# Fitting a minibinder to a bacterial HEPN domain

How can one small protein satisfy a surface that is acidic in one place, polar in another and oily in a third? This site on a bacterial HEPN domain-containing protein poses that problem, with carboxylates on its helices and with amides and aromatic rings on its loops. The binder has 72 residues and presents two helices to it. All structures and binding effects here are computed, not measured.

Target: MDDPKIELVQSWLTKARNDLGSARRLASDPEPYLDIAIYHCQQAAEKALKEFLVYHDIEFEKNHNLSILVDLCKGIEPSFQLFDDAAATLTPYATGYRYPNEFFEPNPDEQEVKEAIQLAQQIFDFIRDHLPEAARPRIK

Starting binder: MSEAERHERLRKALAKTASDLFSIGMGLIDLFEAAQGIDPALAQRSYDTLVEVSATHFVLHKKLIKERRLAQ

The predicted pose of the binder on its target:
């Protein structure tokens, strides 16, 4: 019987990988869906950070603020400080295009999405590499 | 302090402040929604504050991206 926690972590990291895949496809479509793509970048990072905490039995409240999650991860692995800027950058993409204001464009531009994908991938890869093989997404 | 050190300090302050504003904004959305139909003045104040918090957050977000690009 496999460890239920390890299987749960693996399942959610697979969903995070799917978020990254969705972001890439939505951004590269001939009619790109950049607002949705960038949202998936934040979701991928959020899931990956939360699953690192779950694996290490760290409790956390429901939270879309990636900087808070990164701060918690630093308690286990201090090198997570590498992601302070990335976390702050990705955090608003959970909601940032939901509420109108005079300063937000309706959609992010392509460069912002490309950078968000890169940052989310870096966070995901770092977390995957700091977990045992059994907890990682299966190779497709 | 060197120019690079000044930019690093600015980048860290931007990241921290943007994180705090995001959390405040999420709380204001919750307050706005909870006050609707119960306390119209509180709902209105919450919405007005959310607009200002969001506007400031947008400015800081763009500056954080600029500072991160300079560090590369």

Each step makes swaps in the running best, initially the starting binder, and is judged against it.

## Step 1: M26→P/A55→D/K62→M

What happens when both helices change? M26, in the first, has no steady contact. In the second, A55 rests against target F103 and K62 forms a salt bridge with target E112.

The swaps are predicted to impair binding, and no reliable pose emerges. Proline may disturb the helix, aspartate brings charge beside a ring, and methionine cannot form the salt bridge. Any of these could be responsible.

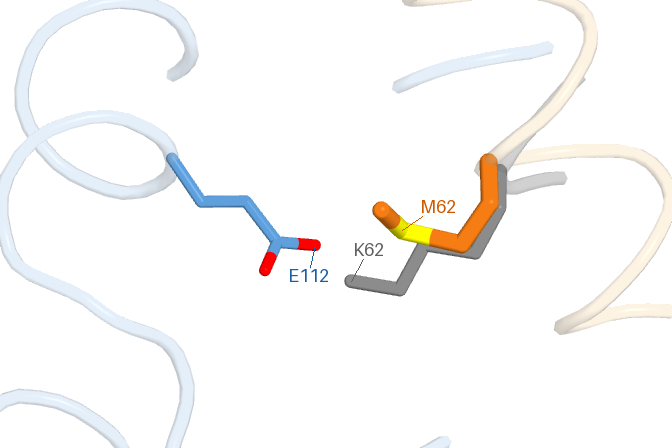
K62→M, laid onto the earlier pose near target E112, with the old side chain gray, the new one orange and target residues blue. Dashes in these pictures mark polar contacts in a single prediction; the text counts only contacts that most of the models share.

## Step 2: F22→W/L50→F

Is there room for larger side chains? F22 lies against target H64, N65 and T91, while L50 has no consistent partner.

This pair is predicted to improve binding and becomes the running best. W22 keeps the old contacts and adds target P92, while F50 only grazes target Y99, P100 and N101. Binder S19 gains a hydrogen bond to target S67, and binder F58 loses target F104. The broader indole plausibly covers more surface, though neither swap is tested alone.

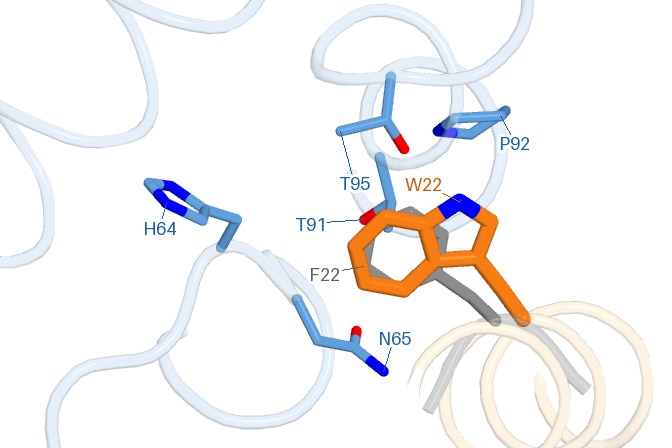
F22→W among target H64, N65, T91, P92 and T95.

## Step 3: A15→L/I65→K

Can light contacts be built up? A15 brushes target D84, D85 and A88, and binder I65 brushes target T89, Y93, E112 and E115.

The swaps are predicted to impair binding severely, leaving no trustworthy pose. Lysine would seem to suit the nearby glutamates, but leucine may need more room than position 15 offers.

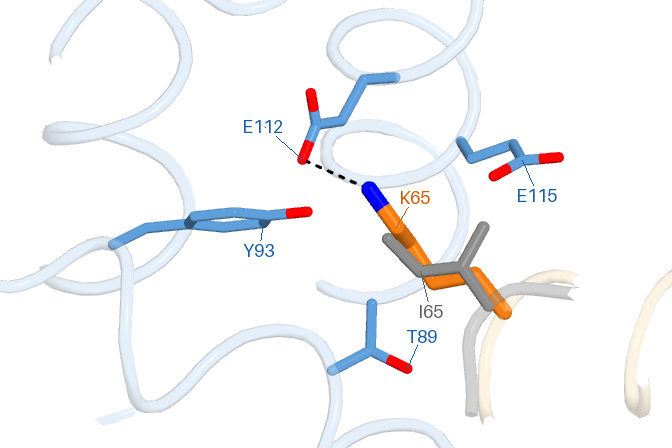
I65→K near target T89, Y93, E112 and E115.

## Step 4: M26→L/V51→F

How do different hydrophobic shapes fare? M26 now just reaches target T95, and V51 just reaches target F103.

Together they are predicted to impair binding greatly, and the binder cannot be placed with confidence. Branched leucine or bulky phenylalanine may crowd the target, since a light contact need not mean spare room.

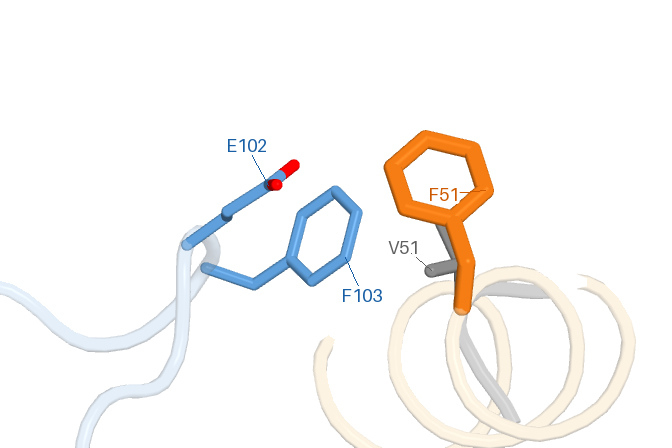
V51→F beside target E102 and F103.

## Step 5: A55→D/H61→F/R69→A

What if the second helix's polar groups are redistributed? A55 touches target F103, and H61 sits against target T89, P92 and Y93. R69 lies along target Q111 and E115, forming a salt bridge with the latter.

The trio is predicted to impair binding sharply, with no dependable pose. Losing the salt bridge and histidine's ring nitrogens could both matter. A55→D also appears in step 1, but again in company, so its share is unknown.

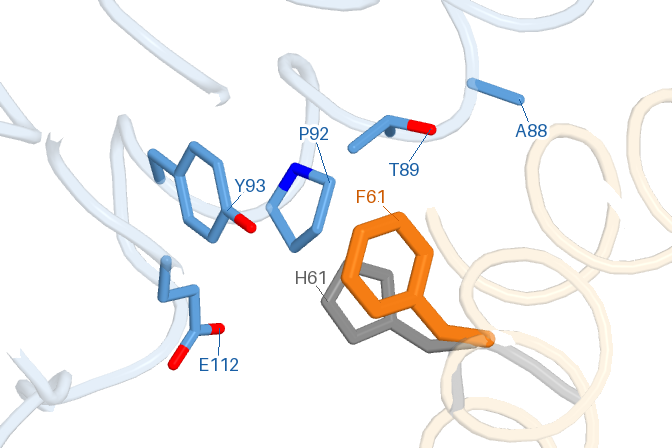
H61→F, laid onto the earlier pose, near target A88, T89, P92, Y93 and E112.

## Step 6: F32→H

Does a more polar ring matter at position 32? F32 makes no steady contact with the target.

The swap is predicted to leave binding essentially unchanged, and the running best keeps F32. H32 does touch target Y99, but that contact apparently adds little.

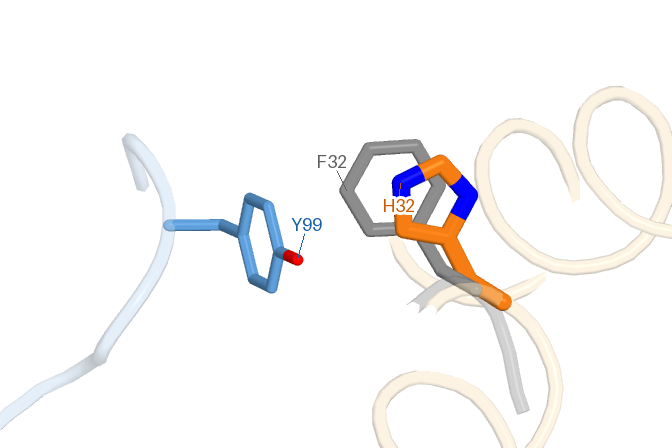
F32→H beside target Y99.

## Step 7: S19→Q/W22→H

Will other polar side chains serve around target N65? S19 hydrogen-bonds to it through both backbone and side chain, and also to target S67. W22 covers target H64, N65, T91 and P92.

These swaps are predicted to impair binding heavily, and no convincing pose remains. Glutamine may be too long for serine's close hydrogen bonds, and histidine offers less surface than tryptophan.

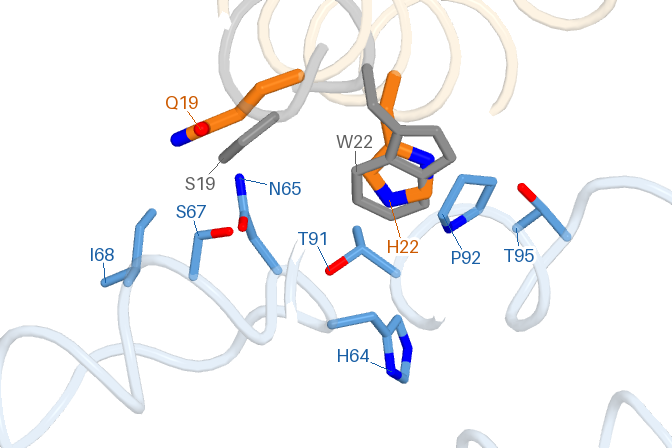
S19→Q and W22→H around target H64, N65, S67, T91, P92 and T95.

## Step 8: R11→N/I29→L/L64→Y

What follows from altering scattered contacts? R11 forms a salt bridge with target D85, I29 leans on target Y99, and binder L64 meets target A88.

The combination is predicted to impair binding badly and yields no reliable pose. Asparagine gives up charge and reach, tyrosine may crowd A88, and leucine's different branching may also contribute.

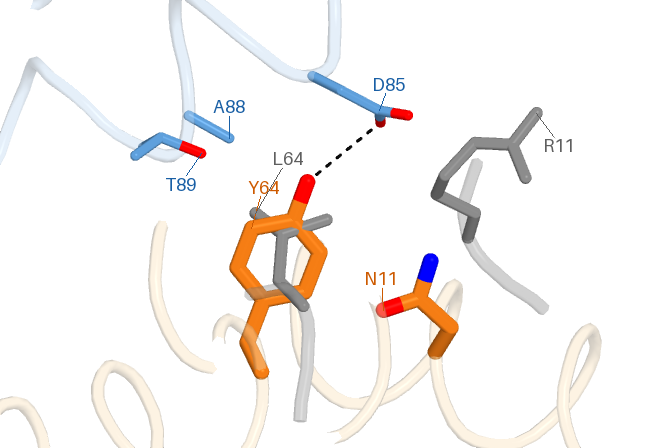
R11→N and L64→Y near target D85, A88 and T89.

## Step 9: R11→K/A15→N/I29→F

What if position 11 changes but stays positive? R11 pairs with target D85, A15 skims target D84, D85 and A88, and I29 contacts target Y99.

This set is predicted to impair binding severely, with the binder's placement uncertain. Keeping the charge is not enough here. Lysine may pair less well than arginine, or the added bulk at 15 or 29 may not fit.

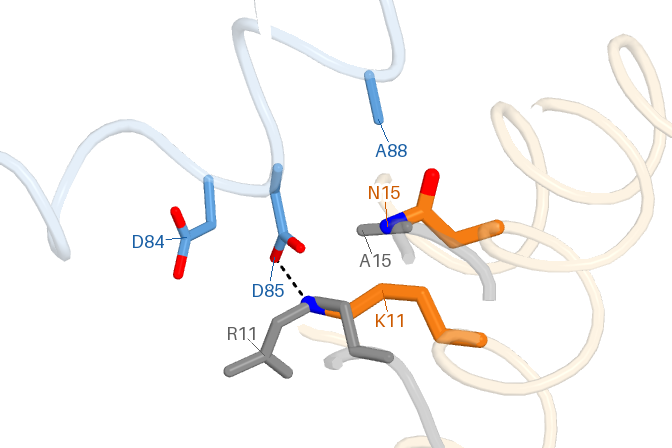
R11→K and A15→N facing target D84, D85 and A88.

## Step 10: S23→A/Y47→H

How much do these hydroxyl-bearing residues contribute? S23 hydrogen-bonds to target N65, and Y47 to the backbone of target P100.

Replacing both is predicted to impair binding greatly, and no credible pose is found. Alanine has no side-chain hydrogen bond to offer and histidine is shorter than tyrosine, so both links may be lost.

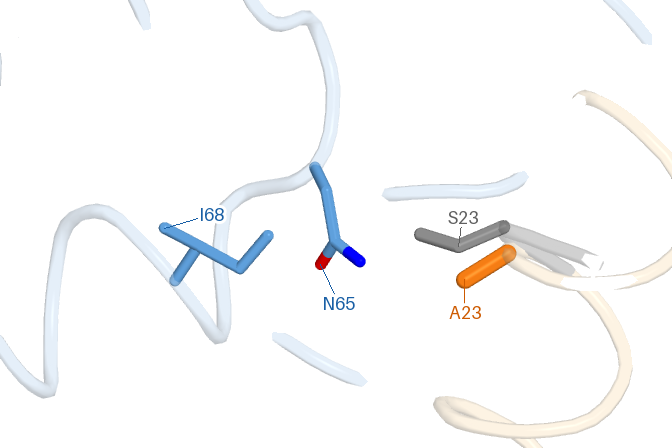
S23→A near target N65 and I68.

## Step 11: R11→V/R68→E

What do these arginines do for the interface? R11 forms its salt bridge with target D85. R68 lies against D85, hydrogen-bonds to target T89 and forms a salt bridge with target E115.

The swaps are predicted to impair binding drastically, leaving no dependable pose. Charge is a likely cause, as both salt bridges become impossible and glutamate would face an already acidic surface.

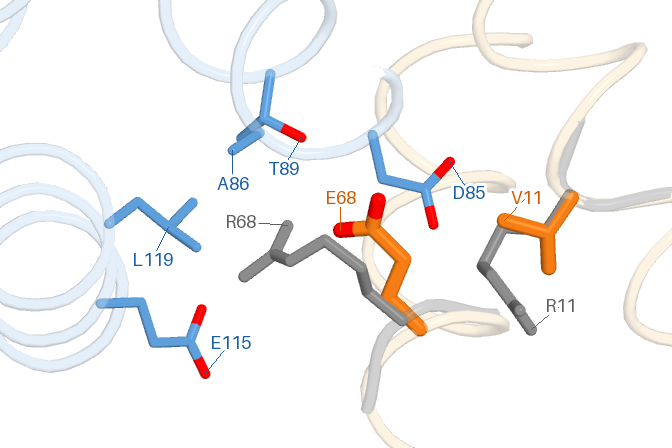
R11→V and R68→E, laid onto the earlier pose, near target D85, T89, E115 and L119.

## Step 12: S2→T/F50→L/V51→A

How does the aromatic loop respond to smaller neighbours? F50 grazes target Y99, P100 and N101, and V51 grazes target F103. S2, in a binder loop, has no steady partner.

The trio is predicted to improve binding and becomes the running best. L50, the starting residue restored, now meets target F103, while T2 and A51 make no steady contact. Binder S54 gains a hydrogen bond to the F103 backbone, binder A55 and F58 lose F103, and F58 regains target F104. Less bulk may let the loop settle differently, though no single swap can be credited.

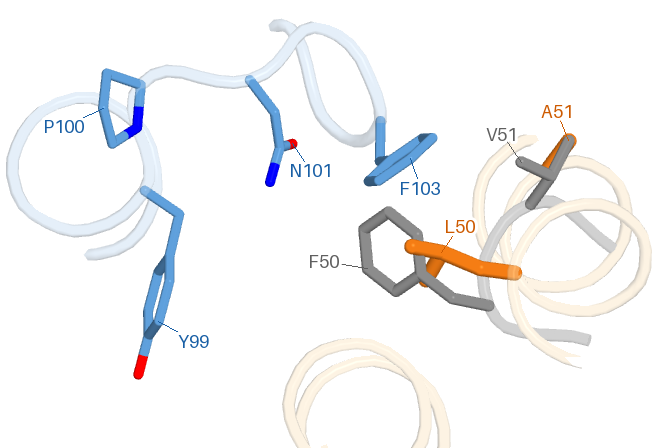
F50→L and V51→A beside target Y99, P100, N101 and F103.

## Step 13: R11→L/A15→F/Y47→E

Can polar and hydrophobic character trade places? R11 pairs with target D85, A15 lightly touches target D84, D85 and A88, and Y47 now rests on target F103.

The exchange is predicted to impair binding severely, with no trustworthy pose. It puts oily groups by the aspartates and a charge by the ring, probably a mismatch at both ends.

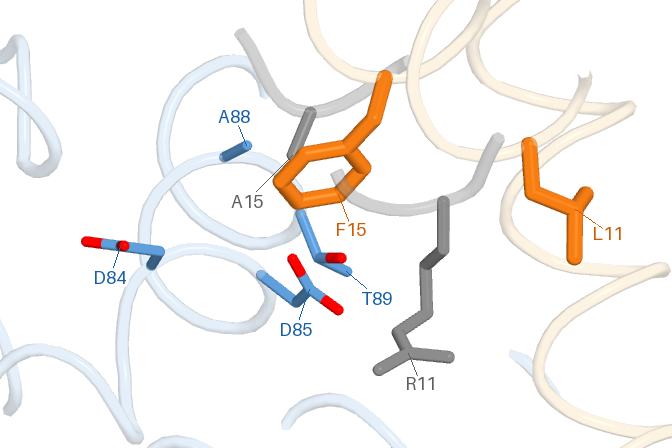
R11→L and A15→F near target D84, D85, A88 and T89.

## Step 14: S54→Y/H61→Y

Does tyrosine suit positions that face target rings? S54 touches target F103 and hydrogen-bonds to its backbone. H61 contacts target T89 and Y93, hydrogen-bonding to the latter.

The tyrosines are predicted to impair binding sharply, and no reliable pose survives. Either may be too large. As in step 5, a six-membered ring at 61 accompanies a loss without being isolated.

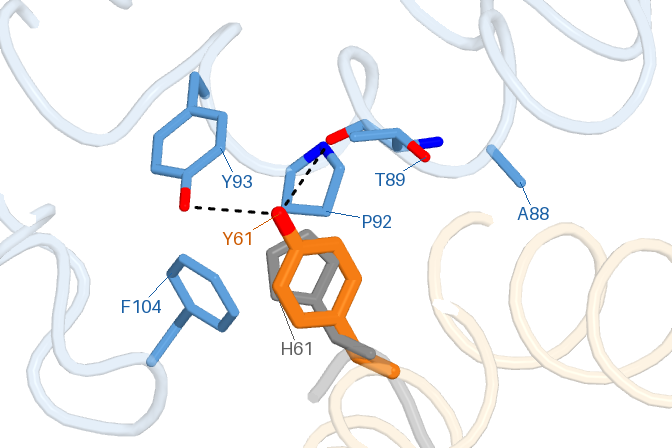
H61→Y among target A88, T89, P92, Y93 and F104.

## Step 15: F58→R

What happens when a contacting ring gives way to a flexible, charged chain? F58 lies against target F104, E105 and P106.

The swap is predicted to improve binding and joins the running best. R58 itself has no steady contact, but binder W22, M26 and S54 all gain contact with F104. That comes despite losing the hydrogen bonds from binder S54 to target F103 and binder H61 to target Y93, and the salt bridge from binder K62 to target E112. Removing the ring probably lets F104 settle between the binder's helices.

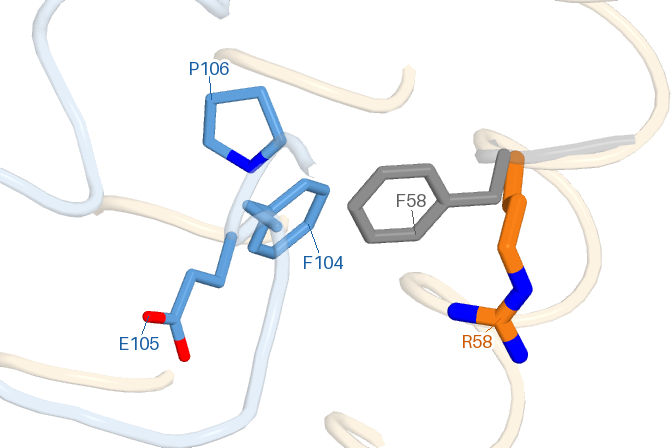
F58→R near target F104, E105 and P106.

## Step 16: F32→H/R58→D

Does the sign of the charge at 58 matter? Neither R58 nor F32 has a steady target partner.

The pair is predicted to improve binding, and both swaps are carried forward. D58 just brushes target F104, while H32 makes no steady contact. F32→H alone made little difference in step 6, which tentatively points to the aspartate. The contacts do not explain the gain, but positive charge at 58 appears unnecessary.

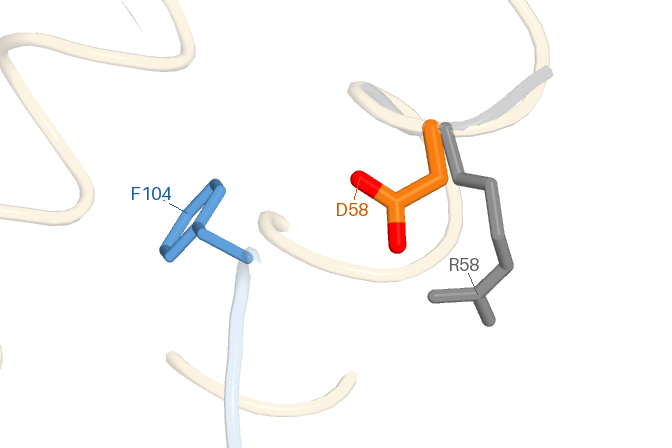
R58→D beside target F104.

## Step 17: G25→M

What does a side chain add at position 25? G25 only skims target F104.

Methionine is predicted to impair binding, so glycine stays. M25 and binder I29 now contact F104, but binder W22 and L50 lose it, and binder M26 loses target T95. The new chain probably takes up space that F104 occupied, displacing it from better partners.

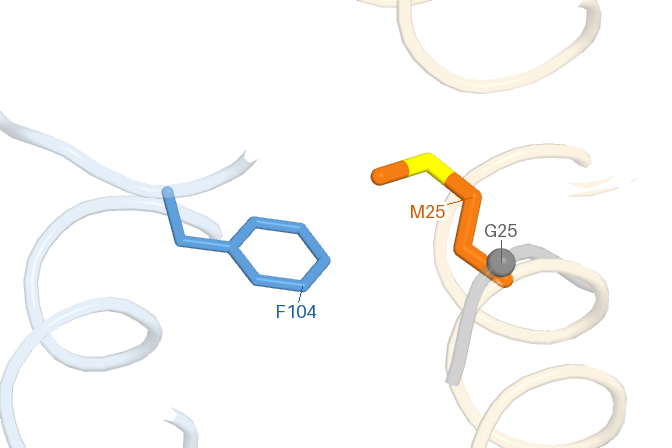
G25→M against target F104.

## What this target wants

The best design overall comes from step 16 and carries S2→T/F22→W/F32→H/V51→A/F58→D. It is predicted to bind far better than the start, with a confidently modelled interface.

Final binder: MTEAERHERLRKALAKTASDLWSIGMGLIDLHEAAQGIDPALAQRSYDTLAEVSATHDVLHKKLIKERRLAQ

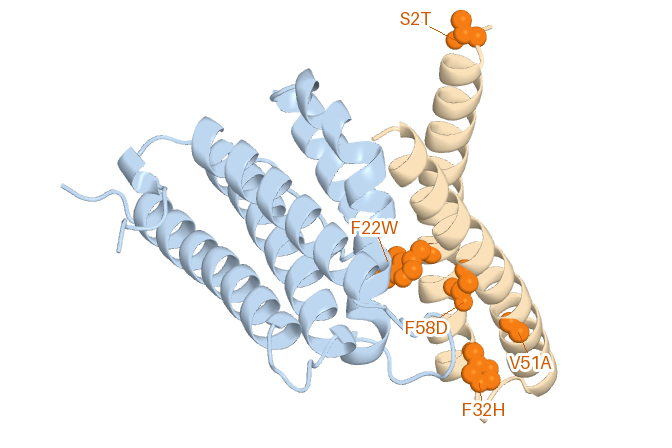
The final complex, with the target pale blue, the binder pale orange and side chains that differ from the start as orange spheres.

At the acidic helices, the predictions favor arginines: binder R11 pairs with target D85, R69 pairs with target E115, and R68 lies against target D85 and L119. Nearby, they favor keeping binder A15 small, L64 against target A88, and H61 against target T89, P92 and Y93.

Around target N65, they favor short hydrogen-bonding serines at binder positions 19 and 23, beside a broad W22 that also hydrogen-bonds to target T95.

At the aromatic loop, they favor a hydrophobic lining with room inside. Binder M26 and I29 meet target Y99, while Y47, L50, A51 and S54 receive target F103. Target F104 nestles among binder W22, M26, L50, S54 and H57, with glycine at 25 and a non-aromatic, polar residue at 58 apparently leaving it space.

The predictions argue against removing the arginines, disturbing the serines or crowding this loop. The evidence is most direct at 25 and 58, where single swaps were tested; most other preferences are inferred from swaps made in groups.